# Side-chain swaps in an antibody Fv against HypA

A phenylalanine projecting from a helix marked the centre of this site on HypA, the hydrogenase maturation nickel metallochaperone from Butyricicoccus. The binder was an antibody Fv. All structures and binding effects here were predicted by a model, and none was measured experimentally.

Target sequence: MHEGAVCREILLIAERAAQQHGIRDITGITLAVGAQSCVNPAQLQFFFEIAKQGTQASHAVLTIEQDDTITGARQEFVRGIEGD

Starting Fv: VH: EVQLQESGPSLVKPSQTLSLTCSVTGDSVTSGARSWIRKFPGNKLEYMGYITSLGLSDYHPSLKSRISITRDTSKNQYYLQLNSVTTEDTATYYCASAGLDVWGAGTTVTVSS VL: DIVLTQSPATLSVTPGDSVSLSCRASQSIGKDLHWYQQKSHESPRLLIKYASQLESGIPSRFSGSGSGTDFTLSINSVETEDFGMYFCQQDDEVPLTFGGGTKLEIK

In silico complex, binder last:
């Protein structure tokens, strides 16, 4: 599992969503993870806190929510963002 | 400006617990992940583990059975506890910020009888 | 664990020489490779992040390149203050690992 690559994908999705909603400073990102995800929450939080530096999400808190209703190959989804 | 400073004993006896403190100034200890790294004699660096901004810790697999990283937000400090030390734990210990861009000055710990 | 292999172990140069230091990863890590300088009795200093991004305050004679498994730190016209240890470090996956280092020393 390349946690660094996962975090860069999360940030890319969040930045696109922020652009679409006129958000300049992302303060929160919610990630939903399924039961088949190999994501470890502590590891993903750690990598996110590294990767967010110097981005629009540099002050963002990543919230990771378990969602056992997720099926299929994709097991991680950006569910929402918060910001100004 | 963010500053990190390690403190603790410079000499620990084998089988004892090594306890170190990192004091954070210029930033909250909860504003990002905080790391512990050590440098052995011979210039080998080992990433020991971290505590995230949300208080979640994880550790290098070789240390998992005897390491703990915790924090005290009211003191703006985080801690390393390494149990059952041997002479092989003799190293310079560093605390560092999430991206390993800000490091403390380091503290040398010798494990010797 | 991702092993980072640095070469050469020691590089002896005269001030004014241009040099390249190698770091090779045991598997692809994309651009998740960072370079540090450590002088005697000092803590490590971040030079380059994400293979090629120069950290603020680092002289422009330092540059980095590479992706995947092969990475290079270049110093154009070495100055006397540049002598010391250089380490690469990856954060593509846990555990985070460092290379064994290259000692840059005066010839």
């Amino acid at each position: 599992m390349h946690e660094g690559a996962v975090c860069r994908e999360i940030l890319l999705i969040a930045e696109r969503a922020a652009q679409q909603h006129g958000i300049r400073d992302i303060t929160g990102i919610t990630l939903a993870v399924g039961a088949q995800s190999c994501v470890n929450p502590a590891q993903l939080q750690f990598f996110f806190e590294i990767a967010k530096q110097g981005t629009q999400a540099s002050h963002a808190v990543l919230t990771i929510e378990q969602d056992d209703t997720i099926t299929g190959a994709r097991q991680e989804f950006v569910r929402g963002i918060e910001g100004d | 400006e963010v500053q990190l400073q390690e403190s603790g004993p410079s000499l620990v006896k084998p089988s004892q617990t090594l306890s170190l403190t990192c004091s954070v100034t210029g930033d909250s200890v909860t504003s990002g992940a905080r790391s512990w790294i050590r440098k052995f004699p011979g210039n080998k660096l080992e990433y020991m583990g971290y505590i995230t901004s949300l208080g979640l810790s994880d550790y290098h697999p070789s240390l998992k059975s005897r390491i703990s990283i915790t924090r005290d937000t009211s003191k703006n400090q985080y801690y390393l506890q390494l149990n059952s030390v041997t002479t092989e734990d003799t190293a310079t210990y560093y605390c560092a910020s999430a991206g390993l861009d800000v490091w403390g000055a380091g503290t040398t710990v010798t494990v010797s009888s | 664990d991702i092993v980072l292999t640095q070469s050469p172990a020691t590089l002896s140069v005269t001030p004014g020489d241009s040099v390249s230091l190698s770091c090779r990863a045991s598997q692809s890590i994309g651009k998740d490779l960072h370079w540090y300088q450590q002088k005697s009795h000092e803590s490590p200093r971040l030079l380059i992040k994400y293979a090629s991004q120069l950290e603020s305050g680092i002289p422009s004679r330092f540059s980095g390149s590479g992706s995947g498994t092969d990475f290079t730190l270049s110093i154009n016209s070495v100055e006397t203050e540049d002598f010391g240890m250089y380490f690469c470090q990856q954060d593509d996956e846990v555990p985070l690992t460092f290379g064994g280092g290259t000692k840059l020393e005066i010839k």

Numbering runs sequentially along each chain. Binder residues are marked heavy or light, and unmarked residues belong to the target.

That phenylalanine, F46, began surrounded by heavy A33, heavy Y47, heavy Y50, heavy T52 and light L96. Heavy Y50 also hydrogen-bonded to the backbone of A42 and Q43, heavy D58 to Q43, and heavy S53 to E49. Near the target's N-terminus, light D92 engaged H2, and light D32 formed a salt bridge with R8.

## Heavy S35D/D58S

If heavy S35D/D58S was applied to the starting design, predicted binding went down sharply. Heavy S35 had grazed F46, and heavy D58 had hydrogen-bonded to Q43. The candidate could not be placed reliably on the target. A carboxylate near the ring and a serine too short to reach Q43 were both plausible costs.

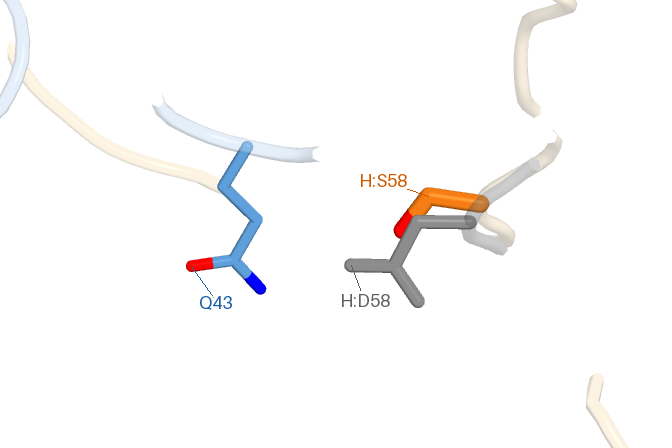
Heavy D58S beside target Q43, with the old side chain gray, the new one orange and target residues blue. Each close-up shows one of several predicted models, with close polar atoms joined by dashes; only those that persist from model to model count as bonds in the text.

## Heavy L54F/D58Y

When heavy L54F/D58Y was introduced, the modelled complex was far weaker. Heavy L54 had rested on Q45, and the bond from heavy D58 to Q43 was again at stake. No dependable structure emerged, so crowding by the new rings remained a guess.

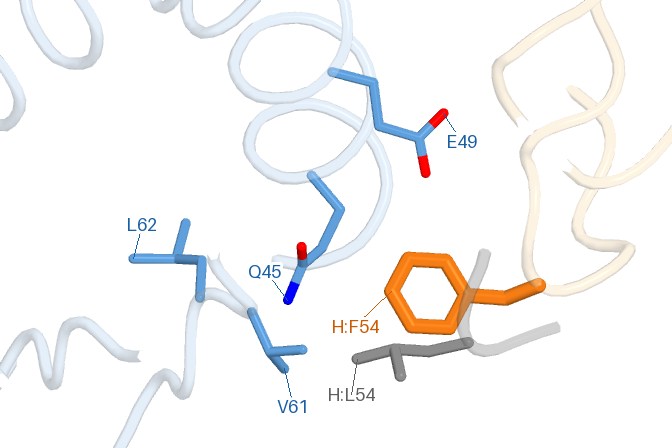
Heavy L54F with target Q45, E49, V61 and L62.

## Heavy L56Y/light L96G

For predicted binding, heavy L56Y/light L96G was very harmful. Heavy L56 had lain against A42, and light L96 against F46 and F47. The new arrangement was uncertain. Glycine presumably left a hollow beside the phenylalanines, although the bulky tyrosine may have contributed too.

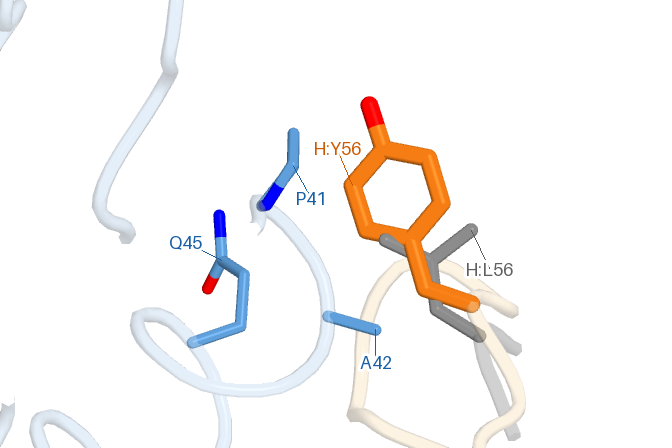
Heavy L56Y with target P41, A42 and Q45.

## Heavy G99S/light D32N

For heavy G99S/light D32N, the model's call was essentially no difference. The serine, like the glycine, only brushed I50. Light N32 gave up the salt bridge with R8, while heavy A98 picked up packing on F46. Either the bridge was worth little or the changes offset each other. The starting Fv remained the best design so far.

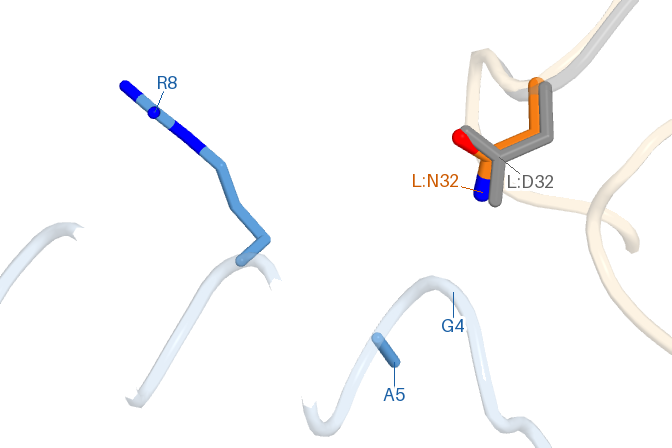
Light D32N with target G4, A5 and R8.

## Heavy L54Q/light D92F

Given heavy L54Q/light D92F, the model expected improved binding. Heavy Q54 kept the leucine's packing on Q45 and added hydrogen bonds to Q45 and the backbone of L62, in a neighbouring strand. Glutamine seemed suited to this polar edge, offering a stem to pack with and an amide to bond with.

Light F92 still lay against H2, but lost the aspartate's hydrogen bond to it and the backbone bonds with E3 and G4. Elsewhere, heavy L56 reached P41 and light L96 slipped off F47. The glutamine was the easier explanation, but neither swap was tested alone. Both were carried forward.

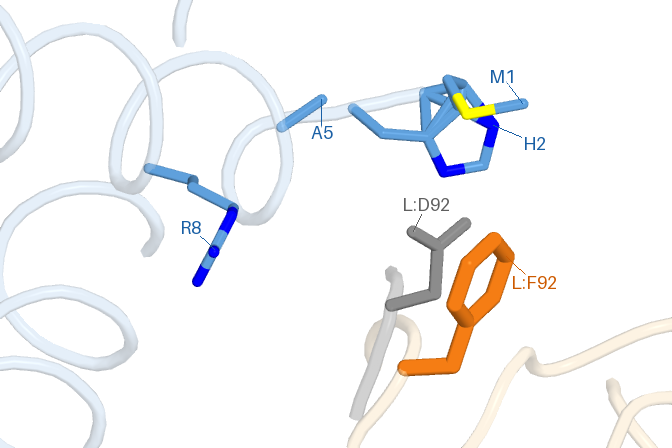
Light D92F with target M1, H2, A5 and R8.

## Heavy S57T/G99N

Following heavy S57T/G99N, computed binding was enhanced. Heavy T57 skimmed A42 much as the serine had. Heavy N99 packed against I50, which the glycine had scarcely reached, and heavy Y47 and heavy A98 settled onto F46. Fuller coverage of the helix's hydrophobic face probably helped, though the swaps' shares could not be separated. Both joined the best design so far.

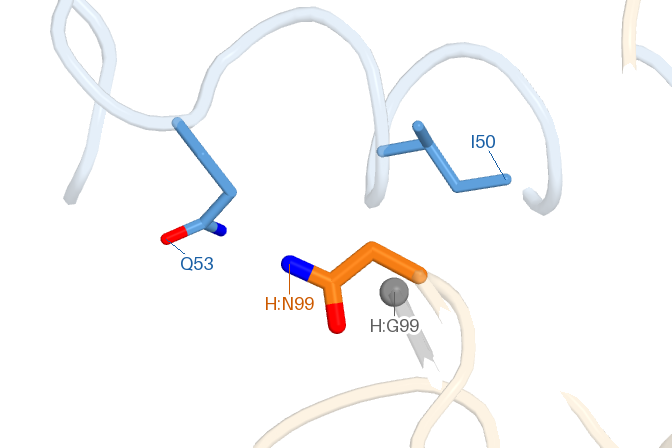
Heavy G99N with target I50 and Q53.

## Heavy A98I/light V94L

If heavy A98I/light V94L was applied, expected binding went down. Heavy I98 met E49 and I50, whereas the alanine had met F46. Light L94 added F46 to the valine's contacts with Q43 and F47. However, heavy T52 came off F46, heavy N99 came off I50, and light D32 lost its bridge to R8. The larger side chains apparently made room at their neighbours' expense, and neither was kept.

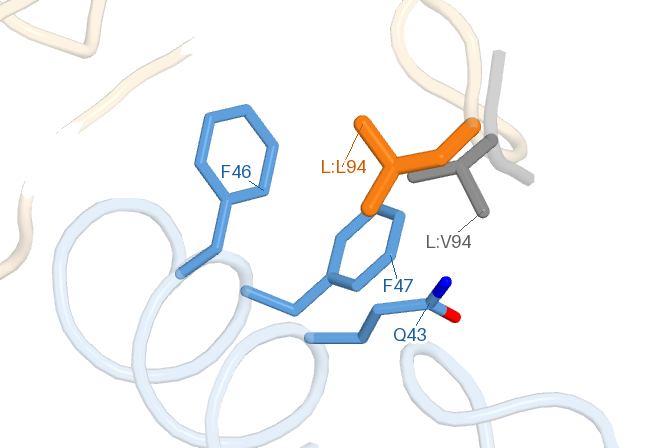
Light V94L with target Q43, F46 and F47.

## Heavy Y50A/Q54V

When heavy Y50A/Q54V was introduced, the predicted complex was much weaker. Heavy A50 still touched F46, but lost the tyrosine's packing on A42 and its bonds to the backbone of A42 and Q43. Heavy V54 stayed against Q45 without bonding to it or to L62. Both positions had lost their polar tips, and the remaining packing seemed a poor substitute.

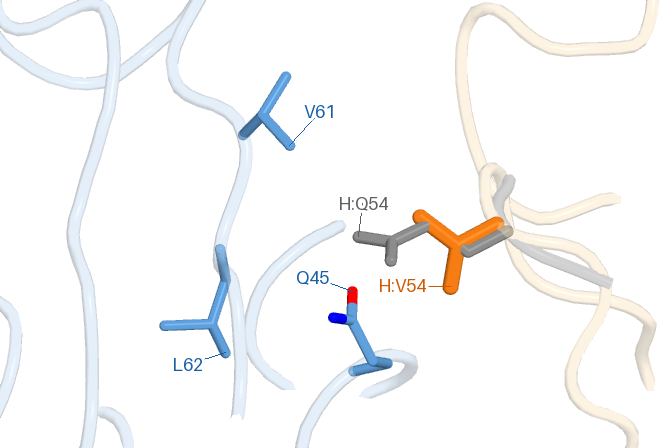
Heavy Q54V with target Q45, V61 and L62.

## Light D91S/L96F

For modelled binding, light D91S/L96F was beneficial. Light L96 had by then been packing only on F46, whereas light F96 spanned F46, F47 and I50. Heavy A98 also gained I50, and light V94 gained F46. Light S91, like the aspartate, stayed at the fringe of F47. A broad ring plausibly matched this hydrophobic patch, and removing a nearby charge may also have helped. This candidate became the best design so far.

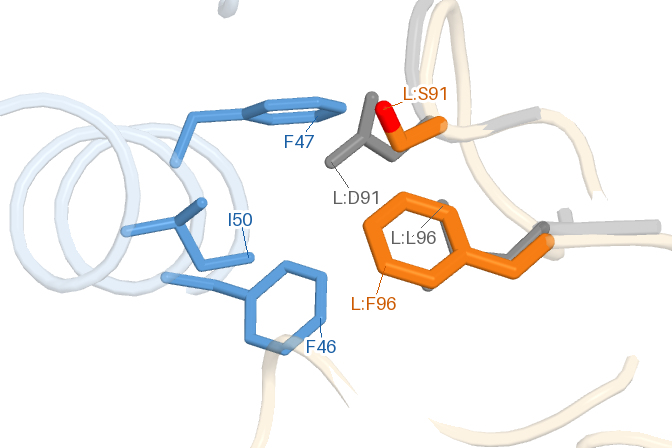
Light D91S/L96F with target F46, F47 and I50.

## Light Y50W/S91Y

For light Y50W/S91Y, the computed call was far worse. Both positions had been marginal, and now light W50 packed on I50 and light Y91 on F46 and I50. Meanwhile heavy A98 lost I50, and Q45 lost its hydrogen bond from heavy T52 and its packing with heavy Q54. The rings may have nudged the helix out of its seat on the heavy chain.

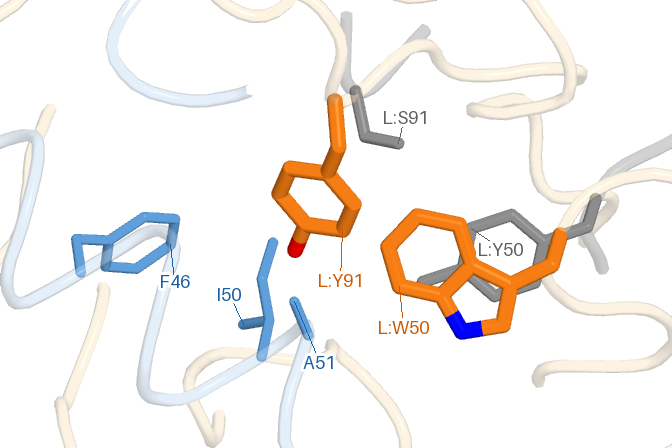
Light Y50W/S91Y with target F46, I50 and A51.

## Heavy T52I/light S91Y

Given heavy T52I/light S91Y, the model expected greatly diminished binding. Heavy I52 kept the packing on Q45 and F46 but had no hydroxyl to bond with Q45. Light Y91 again reached F46, and heavy Y50 lost its packing on A42 and its bonds to the helix backbone. Added bulk at either position could have displaced the helix.

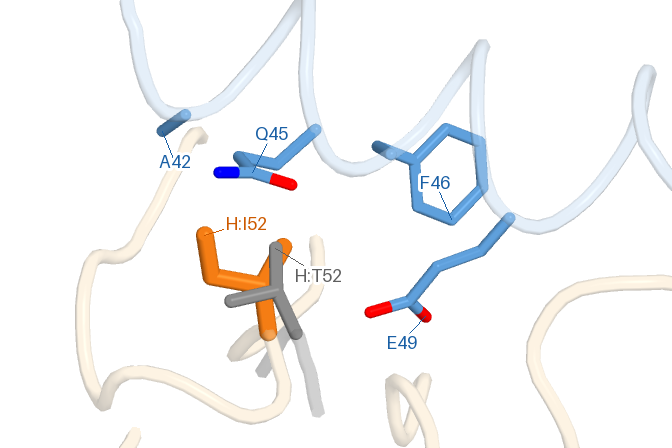
Heavy T52I with target A42, Q45, F46 and E49.

## Heavy L56F/light F96I

Following heavy L56F/light F96I, predicted binding was strongly reduced. Heavy F56 kept A42 but traded P41 for Q45, and light I96 held both phenylalanines but fell short of I50. Heavy A33 shifted its packing from F46 to E49, heavy T52 lost its bond to Q45, and heavy A98 left I50. Thinner coverage of I50 and disturbance around Q45 were both likely costs.

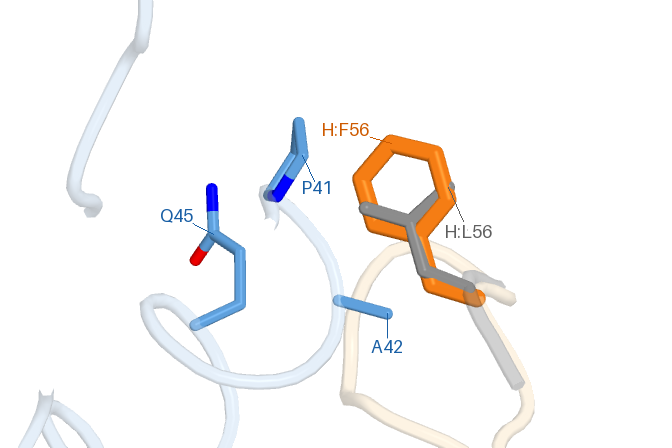
Heavy L56F with target P41, A42 and Q45.

## Heavy Y50R/light S91Y

If heavy Y50R/light S91Y was applied, computed binding fell steeply. There was no trustworthy structure to inspect. A flexible, charged arginine would be unlikely to reproduce the way heavy Y50 lay on F46 while bonding to the helix backbone. Light Y91 was also suspect, having appeared in two earlier large losses.

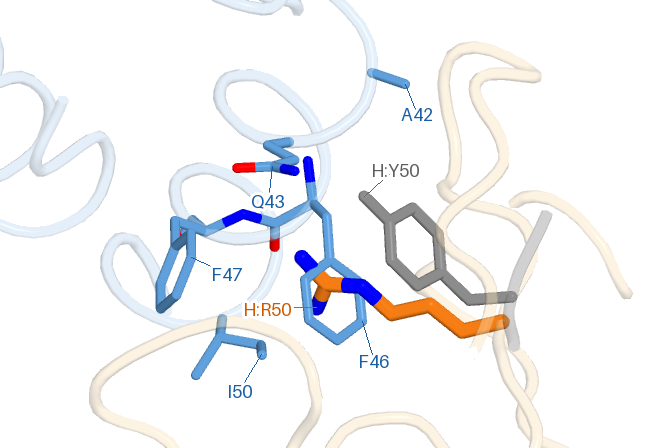
Heavy Y50R, laid onto the earlier design's pose, with target A42, Q43, F46, F47 and I50.

## Heavy Y50T/light F96H

When heavy Y50T/light F96H was introduced, the complex was predicted to be far weaker. Its geometry was unresolved. Threonine was probably too short for the tyrosine's bonds to A42 and Q43, and histidine offered a smaller, more polar ring to F46, F47 and I50.

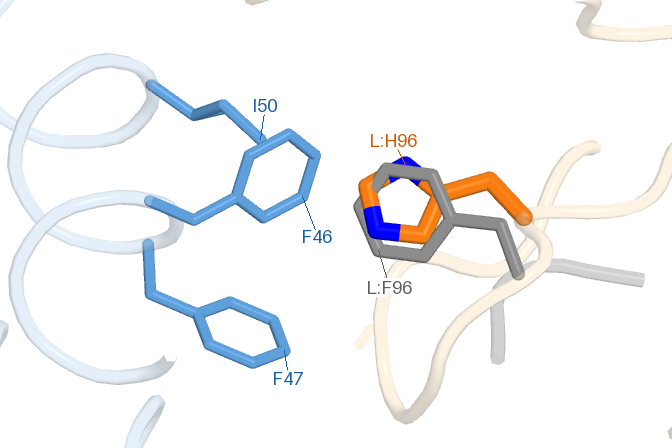
Light F96H with target F46, F47 and I50.

## Heavy T57V/light D32T

For expected binding, heavy T57V/light D32T was harmful. Heavy V57 grazed A42 just as the threonine had. Light D32 was by then only faintly touching R8, and light T32 made no lasting contact. These small differences did not explain the loss.

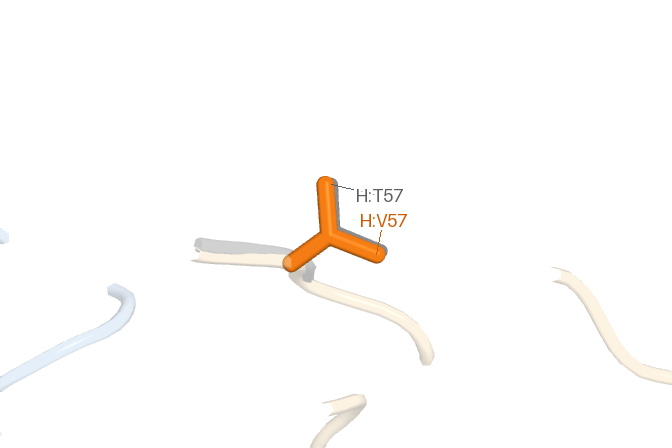
Heavy T57V, with no target residue close enough to be drawn.

## Heavy A33Y/L56V

For heavy A33Y/L56V, the model's call was much worse. Heavy A33 had sat against F46 with its backbone bonded to E49, and heavy L56 had covered P41 and A42. No convincing placement was found. Tyrosine may have overfilled the alanine's niche, and valine may have lacked the leucine's reach.

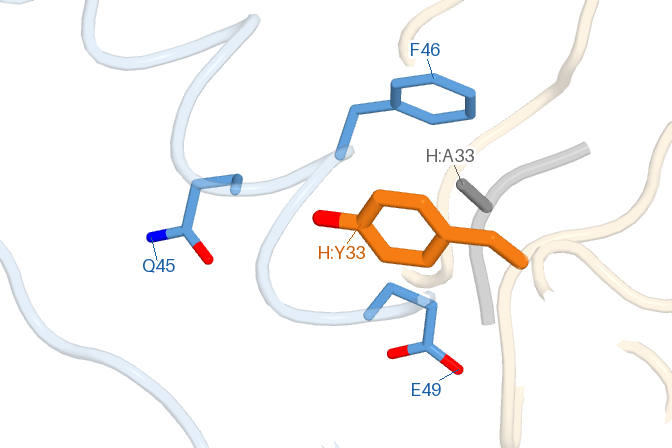
Heavy A33Y with target Q45, F46 and E49.

## The final design and what HypA wanted

The best design overall carried heavy L54Q/S57T/G99N and light D91S/D92F/L96F. It was predicted to bind far better than the start, with a confidently modelled interface.

Final Fv: VH: EVQLQESGPSLVKPSQTLSLTCSVTGDSVTSGARSWIRKFPGNKLEYMGYITSQGLTDYHPSLKSRISITRDTSKNQYYLQLNSVTTEDTATYYCASANLDVWGAGTTVTVSS VL: DIVLTQSPATLSVTPGDSVSLSCRASQSIGKDLHWYQQKSHESPRLLIKYASQLESGIPSRFSGSGSGTDFTLSINSVETEDFGMYFCQQSFEVPFTFGGGTKLEIK

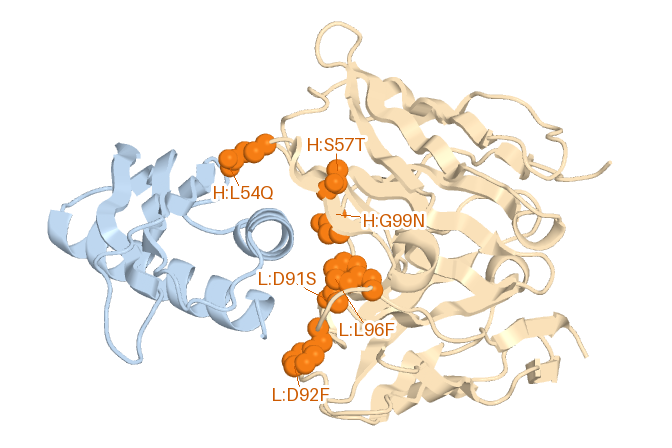
The whole final complex, with the target pale blue, the binder pale orange and side chains that differ from the start as orange spheres.

The predictions favored a close hydrophobic fit around F46, F47 and I50. That meant an aromatic ring at light 96, compact side chains at heavy 33, heavy 98 and light 94, and an asparagine at heavy 99 that reached I50.

Around that core, they favored hydrogen-bonding side chains: heavy Y50 for the backbone of A42 and Q43, heavy T52 for Q45, heavy Q54 for Q45 and the L62 backbone, heavy S53 for E49, and heavy D58 for Q43. At the edges, heavy L56 covered P41 and A42, and light F92 lay against H2.

They disfavored candidates that replaced heavy Y50 or heavy D58, stripped those polar tips, shrank light 96, or put large rings at heavy 33, heavy 56 or light 91. Because every swap came paired with another, these preferences remained inferences. Across the run, added bulk was favored when it extended the packing and left the heavy chain's hold on the helix intact.